The starting design is a nanobody directed at a DUF3846 domain-containing protein from Microbacterium sorbitolivorans, possibly just one domain of that protein.

Target: MIRGIVIPTAMEVPPRRFDASQPDAVRQAVGGLMEAIDLPKLGITMYVNESGFVERLPLNRRATWLLWQQVPSAWDRTYLVGDVALVGLTDDEGEDTSLPLVFEELVLGTHLLRVESRYEDNLSWWWNDETYDNYWEALRQAITKQALSPERCETRVAAAPTEATSPN

Starting nanobody: EVQLVESGGGLVQPGGSLRLSCTTSTSLSSFTTLGWYRQAPGKQRELVASIPPLLDILYADSMKGRFTISRDNARNTVFLEMNNLTTEDTAVYYCNARRLVGSFGVEDYWGQGTQVTVSS

The predicted pose of the binder on its target:
Amino acid sequence: MIRGIVIPTAMEVPPRRFDASQPDAVRQAVGGLMEAIDLPKLGITMYVNESGFVERLPLNRRATWLLWQQVPSAWDRTYLVGDVALVGLTDDEGEDTSLPLVFEELVLGTHLLRVESRYEDNLSWWWNDETYDNYWEALRQAITKQALSPERCETRVAAAPTEATSPN
Amino acid sequence: EVQLVESGGGLVQPGGSLRLSCTTSTSLSSFTTLGWYRQAPGKQRELVASIPPLLDILYADSMKGRFTISRDNARNTVFLEMNNLTTEDTAVYYCNARRLVGSFGVEDYWGQGTQVTVSS
């Protein structure tokens, strides 16, 4: 079993788990022949329908946000369309792997989340007091911060340390 | 083809207000991004405000609370309302529109610019 997530284009439809080890599972999830985009800092690969623009598939807002966060050069230049499948990076044999558990929990779990940022010449992560209960809202804020920063800014979405299990 | 025409610039005293307009020759819905940039003498062109298709409206930090971008689809017009102007706002203001031409391609369109001068 290879744990993956499908991100549908409709924002009101939540991402869903799927088993990427089933025959044609990724191809069926994206609806056709697929193109792979690696996001190594997250440890994931995104599969997209390679013919999505020709087929006039709708914009995938959430998948496009992931692309823009991880590949800043794609900002407002590359848009993803159609349902998108996420799995882990390929192993040394070229096989798909399961999503990293930390990423899966951030997207599908109930943690309070925060946006952390750092600039190219700083190894320390910084954040403010804002928290989010939805991964995609936190991601949207992360991209907004990257887009407005005068210096190259890297962001990530992380669990907030003062989540509901910490009463003090 | 696609043409963007700015208007509404001029001379204004510090603390004053101006409303810039940008009329496009095609429907605004044909663009993914609409925005305003400015360039002061001796400086690089900088973002003022943007209406991106997938995010909230973006404002550069120095414009927050003072400037408002908006659009009127029926009139194919993008606006920039500028309030509480200072001499640091003196620049040529450019309208920008961006359109997708494929999964990896965009076309940028620029107006010729309108001069805003803030002087006592």

Every structure and every effect on binding described here is a computed estimate, not a measurement. Residues are numbered sequentially along each chain, not by an antibody scheme.

The binder's CDR2 lies against a largely helical surface. Its L54 packs on target R61, T64, W68 and Y79, its L55 and L58 share target W75, and its D56 forms a salt bridge with target R140. The target loop from W75 to Y79 also meets the other CDRs: binder T33 and R98 bond to D76, V106 rests on R77, and L100 touches Y79 along with the target's helical F53.

## Step 1: position 53

The mutation is P to F at position 53 in CDR2, where the proline packs on target Y79. The variant scores far above the start and becomes the running best.

The phenylalanine keeps Y79 and also reaches target L59. Elsewhere, binder F104 settles on target E35 and binder D108 pairs with target R77, while binder L58 leaves target L148. The gain may come from covering more nonpolar surface, from freeing the backbone of proline's constraint, or both.

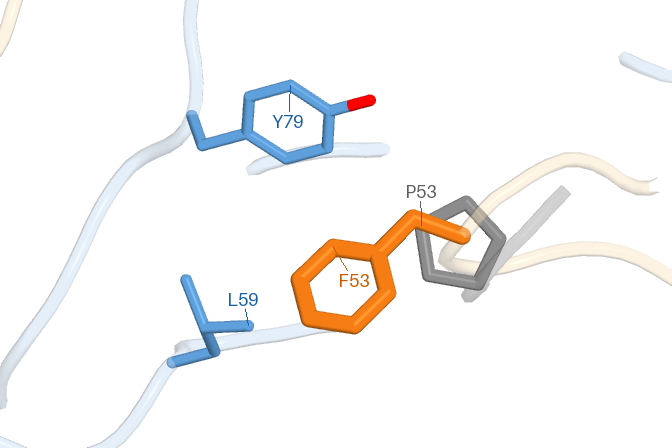
P to F at binder position 53, with the old side chain in gray, the new one in orange, and target L59 and Y79 in blue. Dashes in these pictures mark polar contacts in a single prediction; the description keeps to bonds found in a majority of the models.

## Step 2: position 59

Y changes to L at position 59 in CDR2, a tyrosine that only grazes target L148. This is expected to reduce affinity, and the tyrosine stays.

The leucine grazes L148 too, so the contacts do not explain the loss.

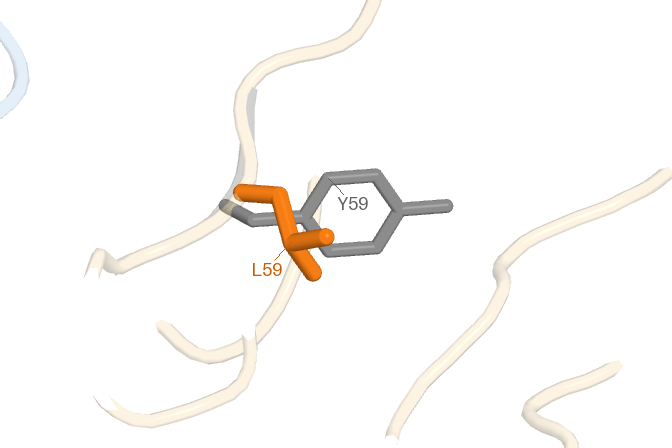
Y to L at binder position 59, with no target residue near enough to be drawn.

## Step 3: position 33

In CDR1, T becomes W at position 33. The threonine sits against target D76 and hydrogen-bonds to it. The variant scores far below the running best.

The tryptophan lies on target W75 and gives up the bond to D76. Binder L58 loses W75, and binder F53 loses target Y79 while gaining a backbone hydrogen bond to target R61. The large ring probably crowds a spot suited to a small polar group.

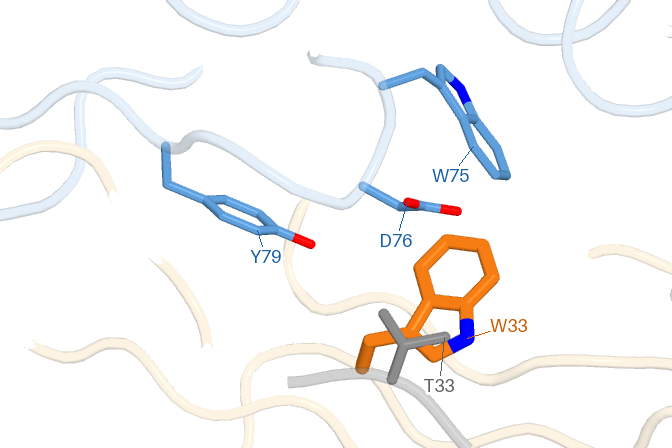
T to W at binder position 33, with target W75, D76 and Y79.

## Step 4: positions 53, 58, 59 and 104

Four mutations come together: F to I at position 53, L to F at 58, Y to R at 59 and F to G at 104. Beforehand, binder F53 packs on target L59 and Y79, L58 on W75, and F104 on E35 and T78, while Y59 brushes L148. A large drop in affinity is predicted, and the set is discarded.

No reliable binding arrangement emerges. Stripping the side chain from position 104 while reshaping CDR2 may weaken both loops, but no single mutation can be blamed.

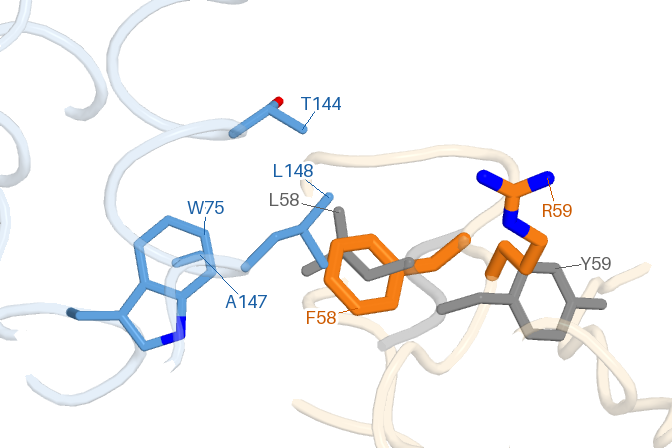
L to F at binder position 58 and Y to R at 59, with target W75, T144, A147 and L148.

## Step 5: position 100

The mutation is L to Y at position 100 in CDR3, where leucine packs on target F53 and Y79. It scores far below the running best.

The tyrosine leaves target F53, lies along D76 through Y79 and hydrogen-bonds to the backbone of W75. Some neighbors gain contacts, but binder L54 loses target Y79 and binder F104 loses target E35. The longer, polar-tipped side chain seems a poorer match for this aromatic patch.

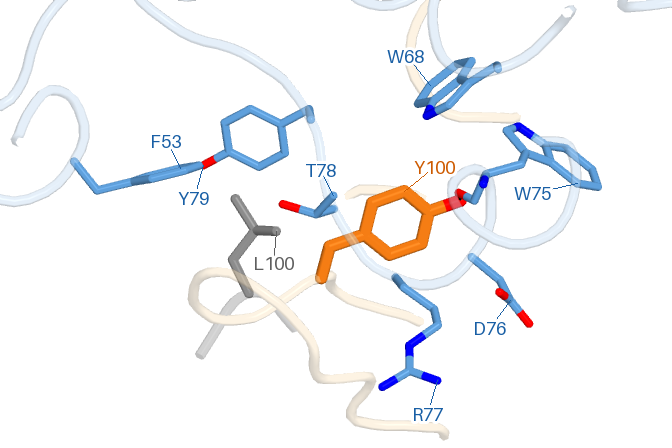
L to Y at binder position 100, with target F53, W68 and W75 through Y79.

## Step 6: positions 55, 104 and 105

This step combines L to Q at position 55, F to L at 104 and G to N at 105. Binder L55 packs on target W65, W75 and R140, F104 rests on E35 and T78, and G105 skims R77. Together they are expected to reduce affinity sharply, and none is kept.

The complex cannot be modelled with confidence. A polar amide between tryptophans is a plausible cost, though the CDR3 mutations may contribute.

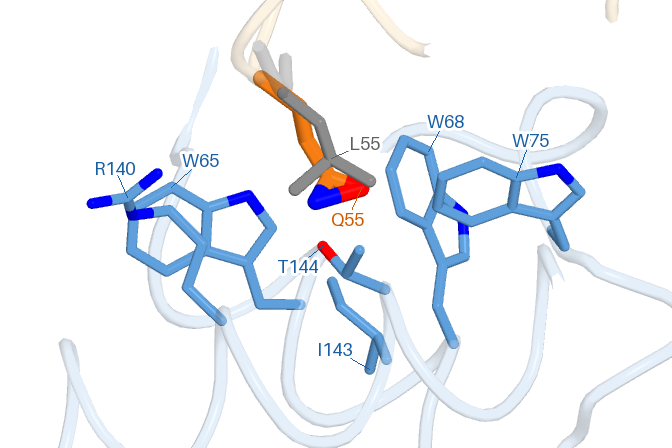
L to Q at binder position 55, with target W65, W68, W75, R140, I143 and T144.

## Step 7: position 54

L becomes K at position 54 in CDR2. The leucine nestles among target R61, T64, W68 and Y79, with backbone hydrogen bonds to R61 and W65. The result falls far below the running best.

The variant has no dependable placement on the target. Lysine would bring a charge into a largely nonpolar pocket beside an arginine, which probably accounts for the loss.

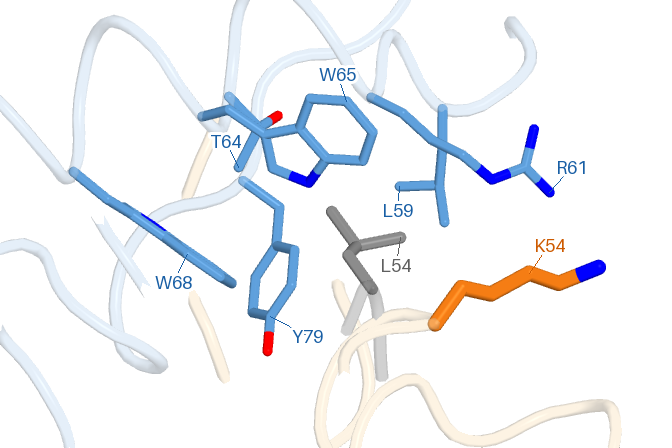
L to K at binder position 54, with target L59, R61, T64, W65, W68 and Y79.

## Step 8: position 104

The mutation is F to W at position 104 in CDR3, whose ring lies on target E35 and T78. Predicted affinity is about unchanged, so the phenylalanine stays.

The tryptophan keeps T78 and trades E35 for target I37, V48 and L80. This surface around the target's strands apparently accommodates either ring, and wider coverage alone brings no clear benefit.

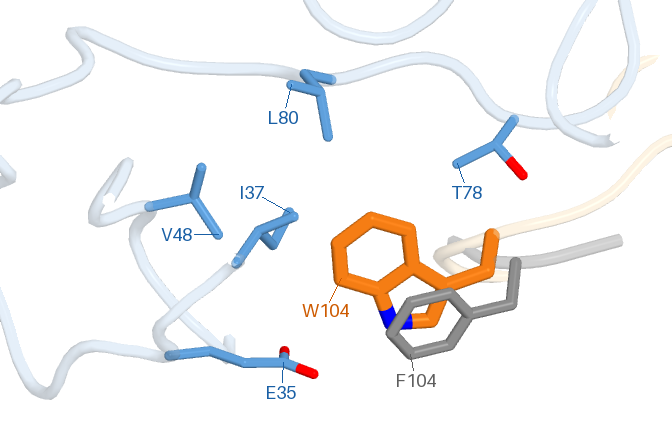
F to W at binder position 104, with target E35, I37, V48, T78 and L80.

## Step 9: positions 53, 58 and 108

The mutations are F to L at position 53, L to S at 58 and D to N at 108. Binder F53 covers target L59 and Y79, L58 leans on W75, and D108 forms a salt bridge with R77. The combination scores far below the running best.

Its position on the target is uncertain. Two nonpolar side chains shrink and a charge disappears, and their separate costs cannot be told apart.

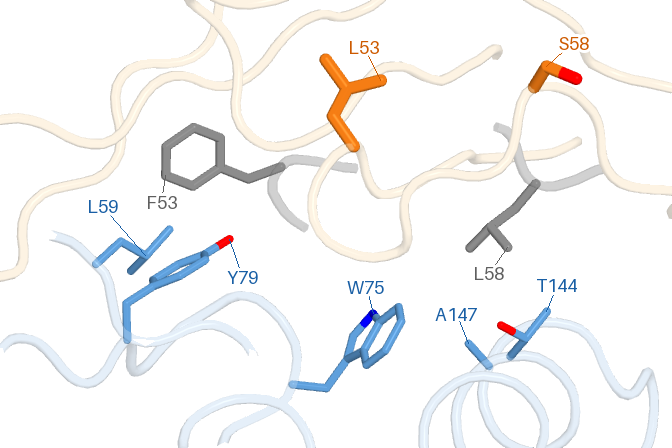
F to L at binder position 53 and L to S at 58, with target L59, W75, Y79, T144 and A147.

## Step 10: positions 53, 103 and 104

Here F becomes K at position 53, S becomes M at 103 and F becomes W at 104. Binder F53 packs on target L59 and Y79, and F104 on E35 and T78, while S103 only brushes target F53, T78 and Y79. The trio is expected to enhance affinity and is carried forward as the running best.

Binder M103 packs on target V48 and L80 and makes a backbone-to-backbone hydrogen bond with Y79. Binder W104 hydrogen-bonds to target E35 and lies on I37 and T78. Binder K53 retains target L59, so an aromatic ring is not essential there. Because the tryptophan was neutral alone, the gain probably involves the other mutations, with methionine's new foothold a plausible but unisolated cause.

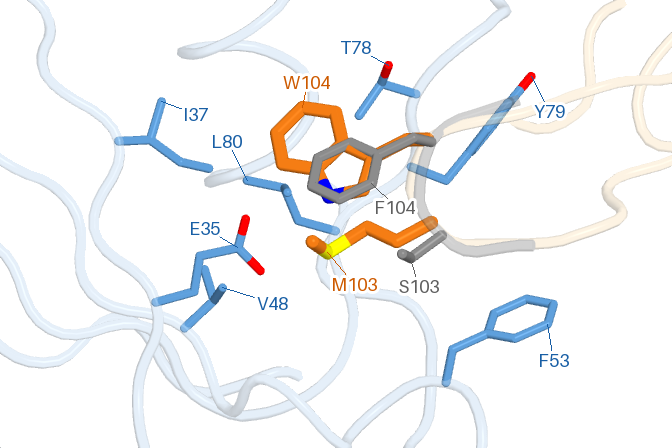
S to M at binder position 103 and F to W at 104, with target E35, I37, V48, F53, T78, Y79 and L80.

## Step 11: positions 53, 103 and 104 again

The same sites change: K to P at position 53, M to L at 103 and W to I at 104. The old binder residues hold, respectively, target L59; V48, Y79 and L80; and E35, I37 and T78. This variant scores far below the running best.

The proline packs on target Y79 and bonds through the backbone to R61, but binder L103 and I104 make only glancing contact. These branched side chains may lack the reach to anchor CDR3, although the returning proline could share the cost.

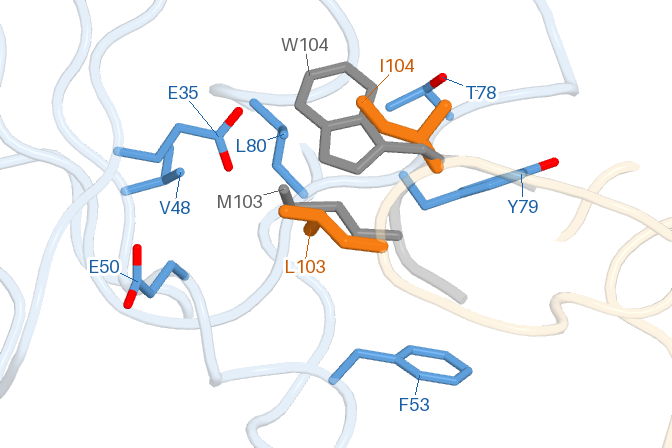
M to L at binder position 103 and W to I at 104, with target E35, V48, E50, F53, T78, Y79 and L80.

## Step 12: position 101

V changes to L at position 101 in CDR3, where valine just grazes target F53. The variant scores about level with the running best and is not adopted.

The leucine makes no lasting contact with the target, which suggests that this side chain contributes little to the interface.

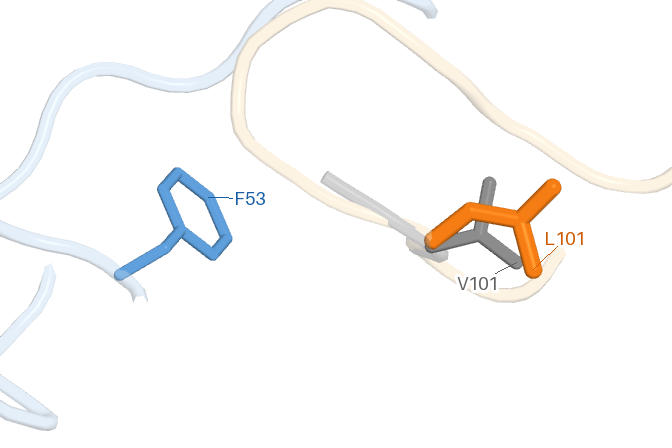
V to L at binder position 101, with target F53.

## Step 13: positions 54, 102, 105 and 106

The mutations are L to I at position 54, G to S at 102, G to K at 105 and V to I at 106. Binder L54 fills the pocket of target R61, T64, W68 and Y79, and V106 packs on R77. The glycines skim target F53 and R77, respectively. The variant scores above the running best and replaces it.

Binder I54 keeps the pocket and its backbone bond to target W65, and now packs on W65 too. Binder I106 adds target Y79, while S102 and K105 remain peripheral. Binder L58 gains target A147 and M103 gains V81, but the K53 contact with L59 and the D108 salt bridge with R77 disappear. Closer nonpolar packing may outweigh those losses, though the credit belongs to the set.

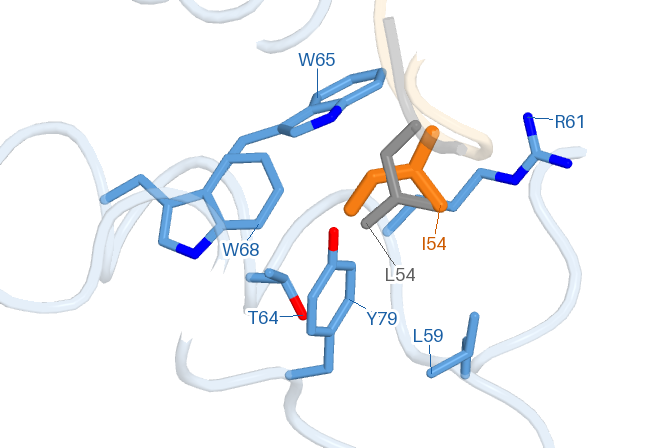
L to I at binder position 54, with target L59, R61, T64, W65, W68 and Y79.

## Step 14: position 102

S becomes V at position 102 in CDR3, a serine in slight contact with target F53. The mutation is expected to reduce affinity greatly, and the serine stays.

Valine touches target F53 just as lightly, and binder M103 loses target V81. The contacts hardly explain so large an effect. Perhaps a bulkier, branched residue disfavors the loop shape that glycine and serine allow.

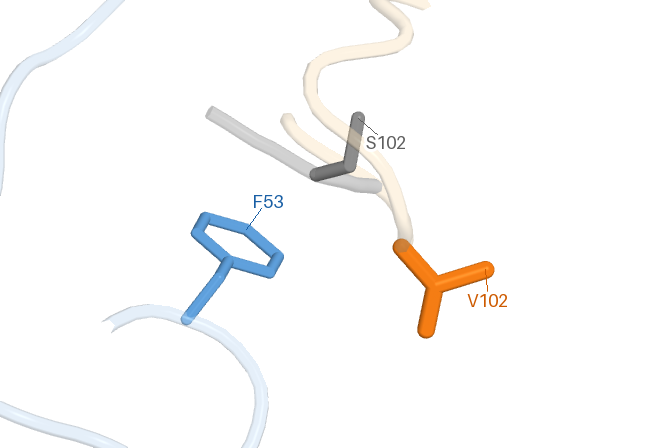
S to V at binder position 102, with target F53.

## Step 15: positions 56, 58 and 103

This step joins D to Y at position 56, L to K at 58 and M to R at 103. Binder D56 pairs with target R140, L58 packs on W75 and A147, and M103 bonds to the Y79 backbone while resting on L80 and V81. The variant lands far below the running best.

No trustworthy complex is predicted. Removing a salt bridge and placing charges at two nonpolar sites could each do harm.

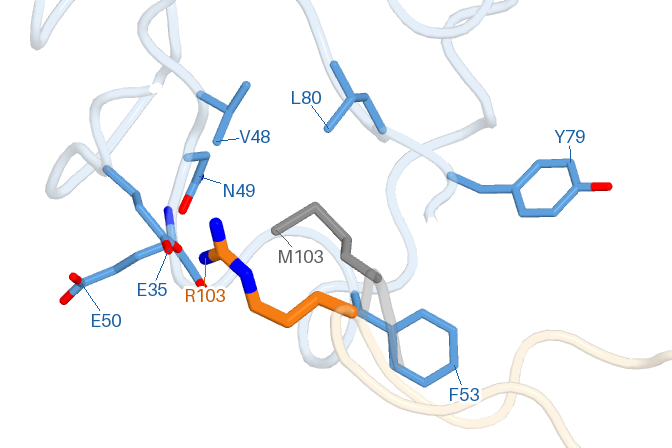
M to R at binder position 103, with the variant laid onto the earlier design's pose beside target E35, V48, N49, E50, F53, Y79 and L80.

## Step 16: positions 54, 100 and 102

The mutations are I to F at position 54, L to Y at 100 and S to F at 102. Binder I54 sits among target R61, T64, W65, W68 and Y79, L100 packs on target F53 and Y79, and S102 grazes target F53. Affinity is expected to fall steeply, and the set is discarded.

Binder F54 adds target L59, Y100 keeps the leucine's partners, and F102 reaches target V54. However, binder M103 loses both target V81 and its backbone bond to Y79, and binder L58 loses target A147. The added bulk may unseat these contacts. Tyrosine at 100 and a larger residue at 102 each fared badly alone, so the effect of F54 remains unknown.

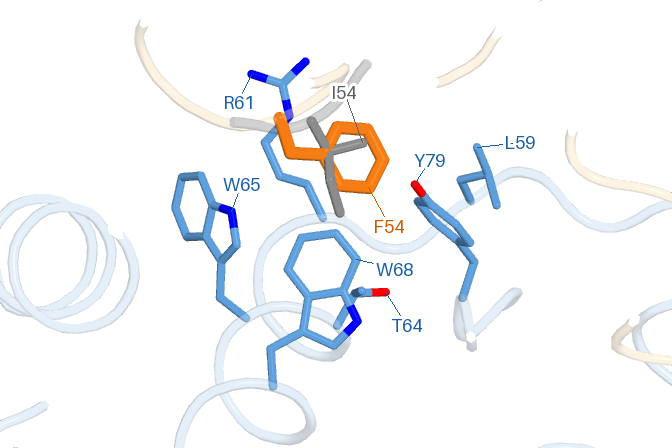
I to F at binder position 54, with target L59, R61, T64, W65, W68 and Y79.

## What the target favors

The best design overall comes from step 13. It scores far above the start, and its interface is predicted with confidence. It differs from the start by K53, I54, S102, M103, W104, K105 and I106.

Best design: EVQLVESGGGLVQPGGSLRLSCTTSTSLSSFTTLGWYRQAPGKQRELVASIPKILDILYADSMKGRFTISRDNARNTVFLEMNNLTTEDTAVYYCNARRLVSMWKIEDYWGQGTQVTVSS

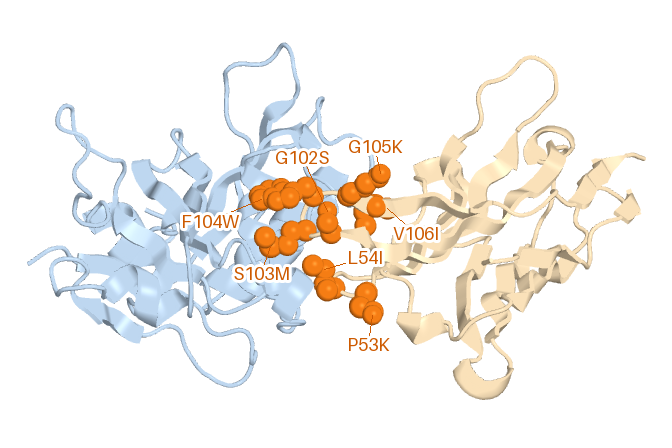
The whole final complex, with the target in pale blue, the binder in pale orange, and side chains that differ from the start as orange spheres.

In CDR2, the predictions favor leucine or isoleucine at position 54, in the pocket of target R61, T64, W65, W68 and Y79. Leucines at binder positions 55 and 58 cover target W75, and aspartate at 56 pairs with target R140, though these three were only changed in combinations. At the target's D76, the favored partners are the binder's small, polar T33 and positively charged R98.

In CDR3, the predictions favor leucine at 100 against target F53 and Y79, and glycine or serine at 102. Methionine at 103 reaches target L80 and V81 while its backbone bonds to Y79, an aromatic ring at 104 covers the surface around target E35 and T78, and valine or isoleucine at 106 rests on target R77.

The predictions argue against lysine in the position 54 pocket, tryptophan at 33, tyrosine at 100, valine at 102 and, less strongly, leucine at 59. Proline at 53 and polar or charged residues at 55 and 58 also appear unfavorable. A larger side chain often finds new contacts on this target, but tends to score lower when its neighbors lose theirs.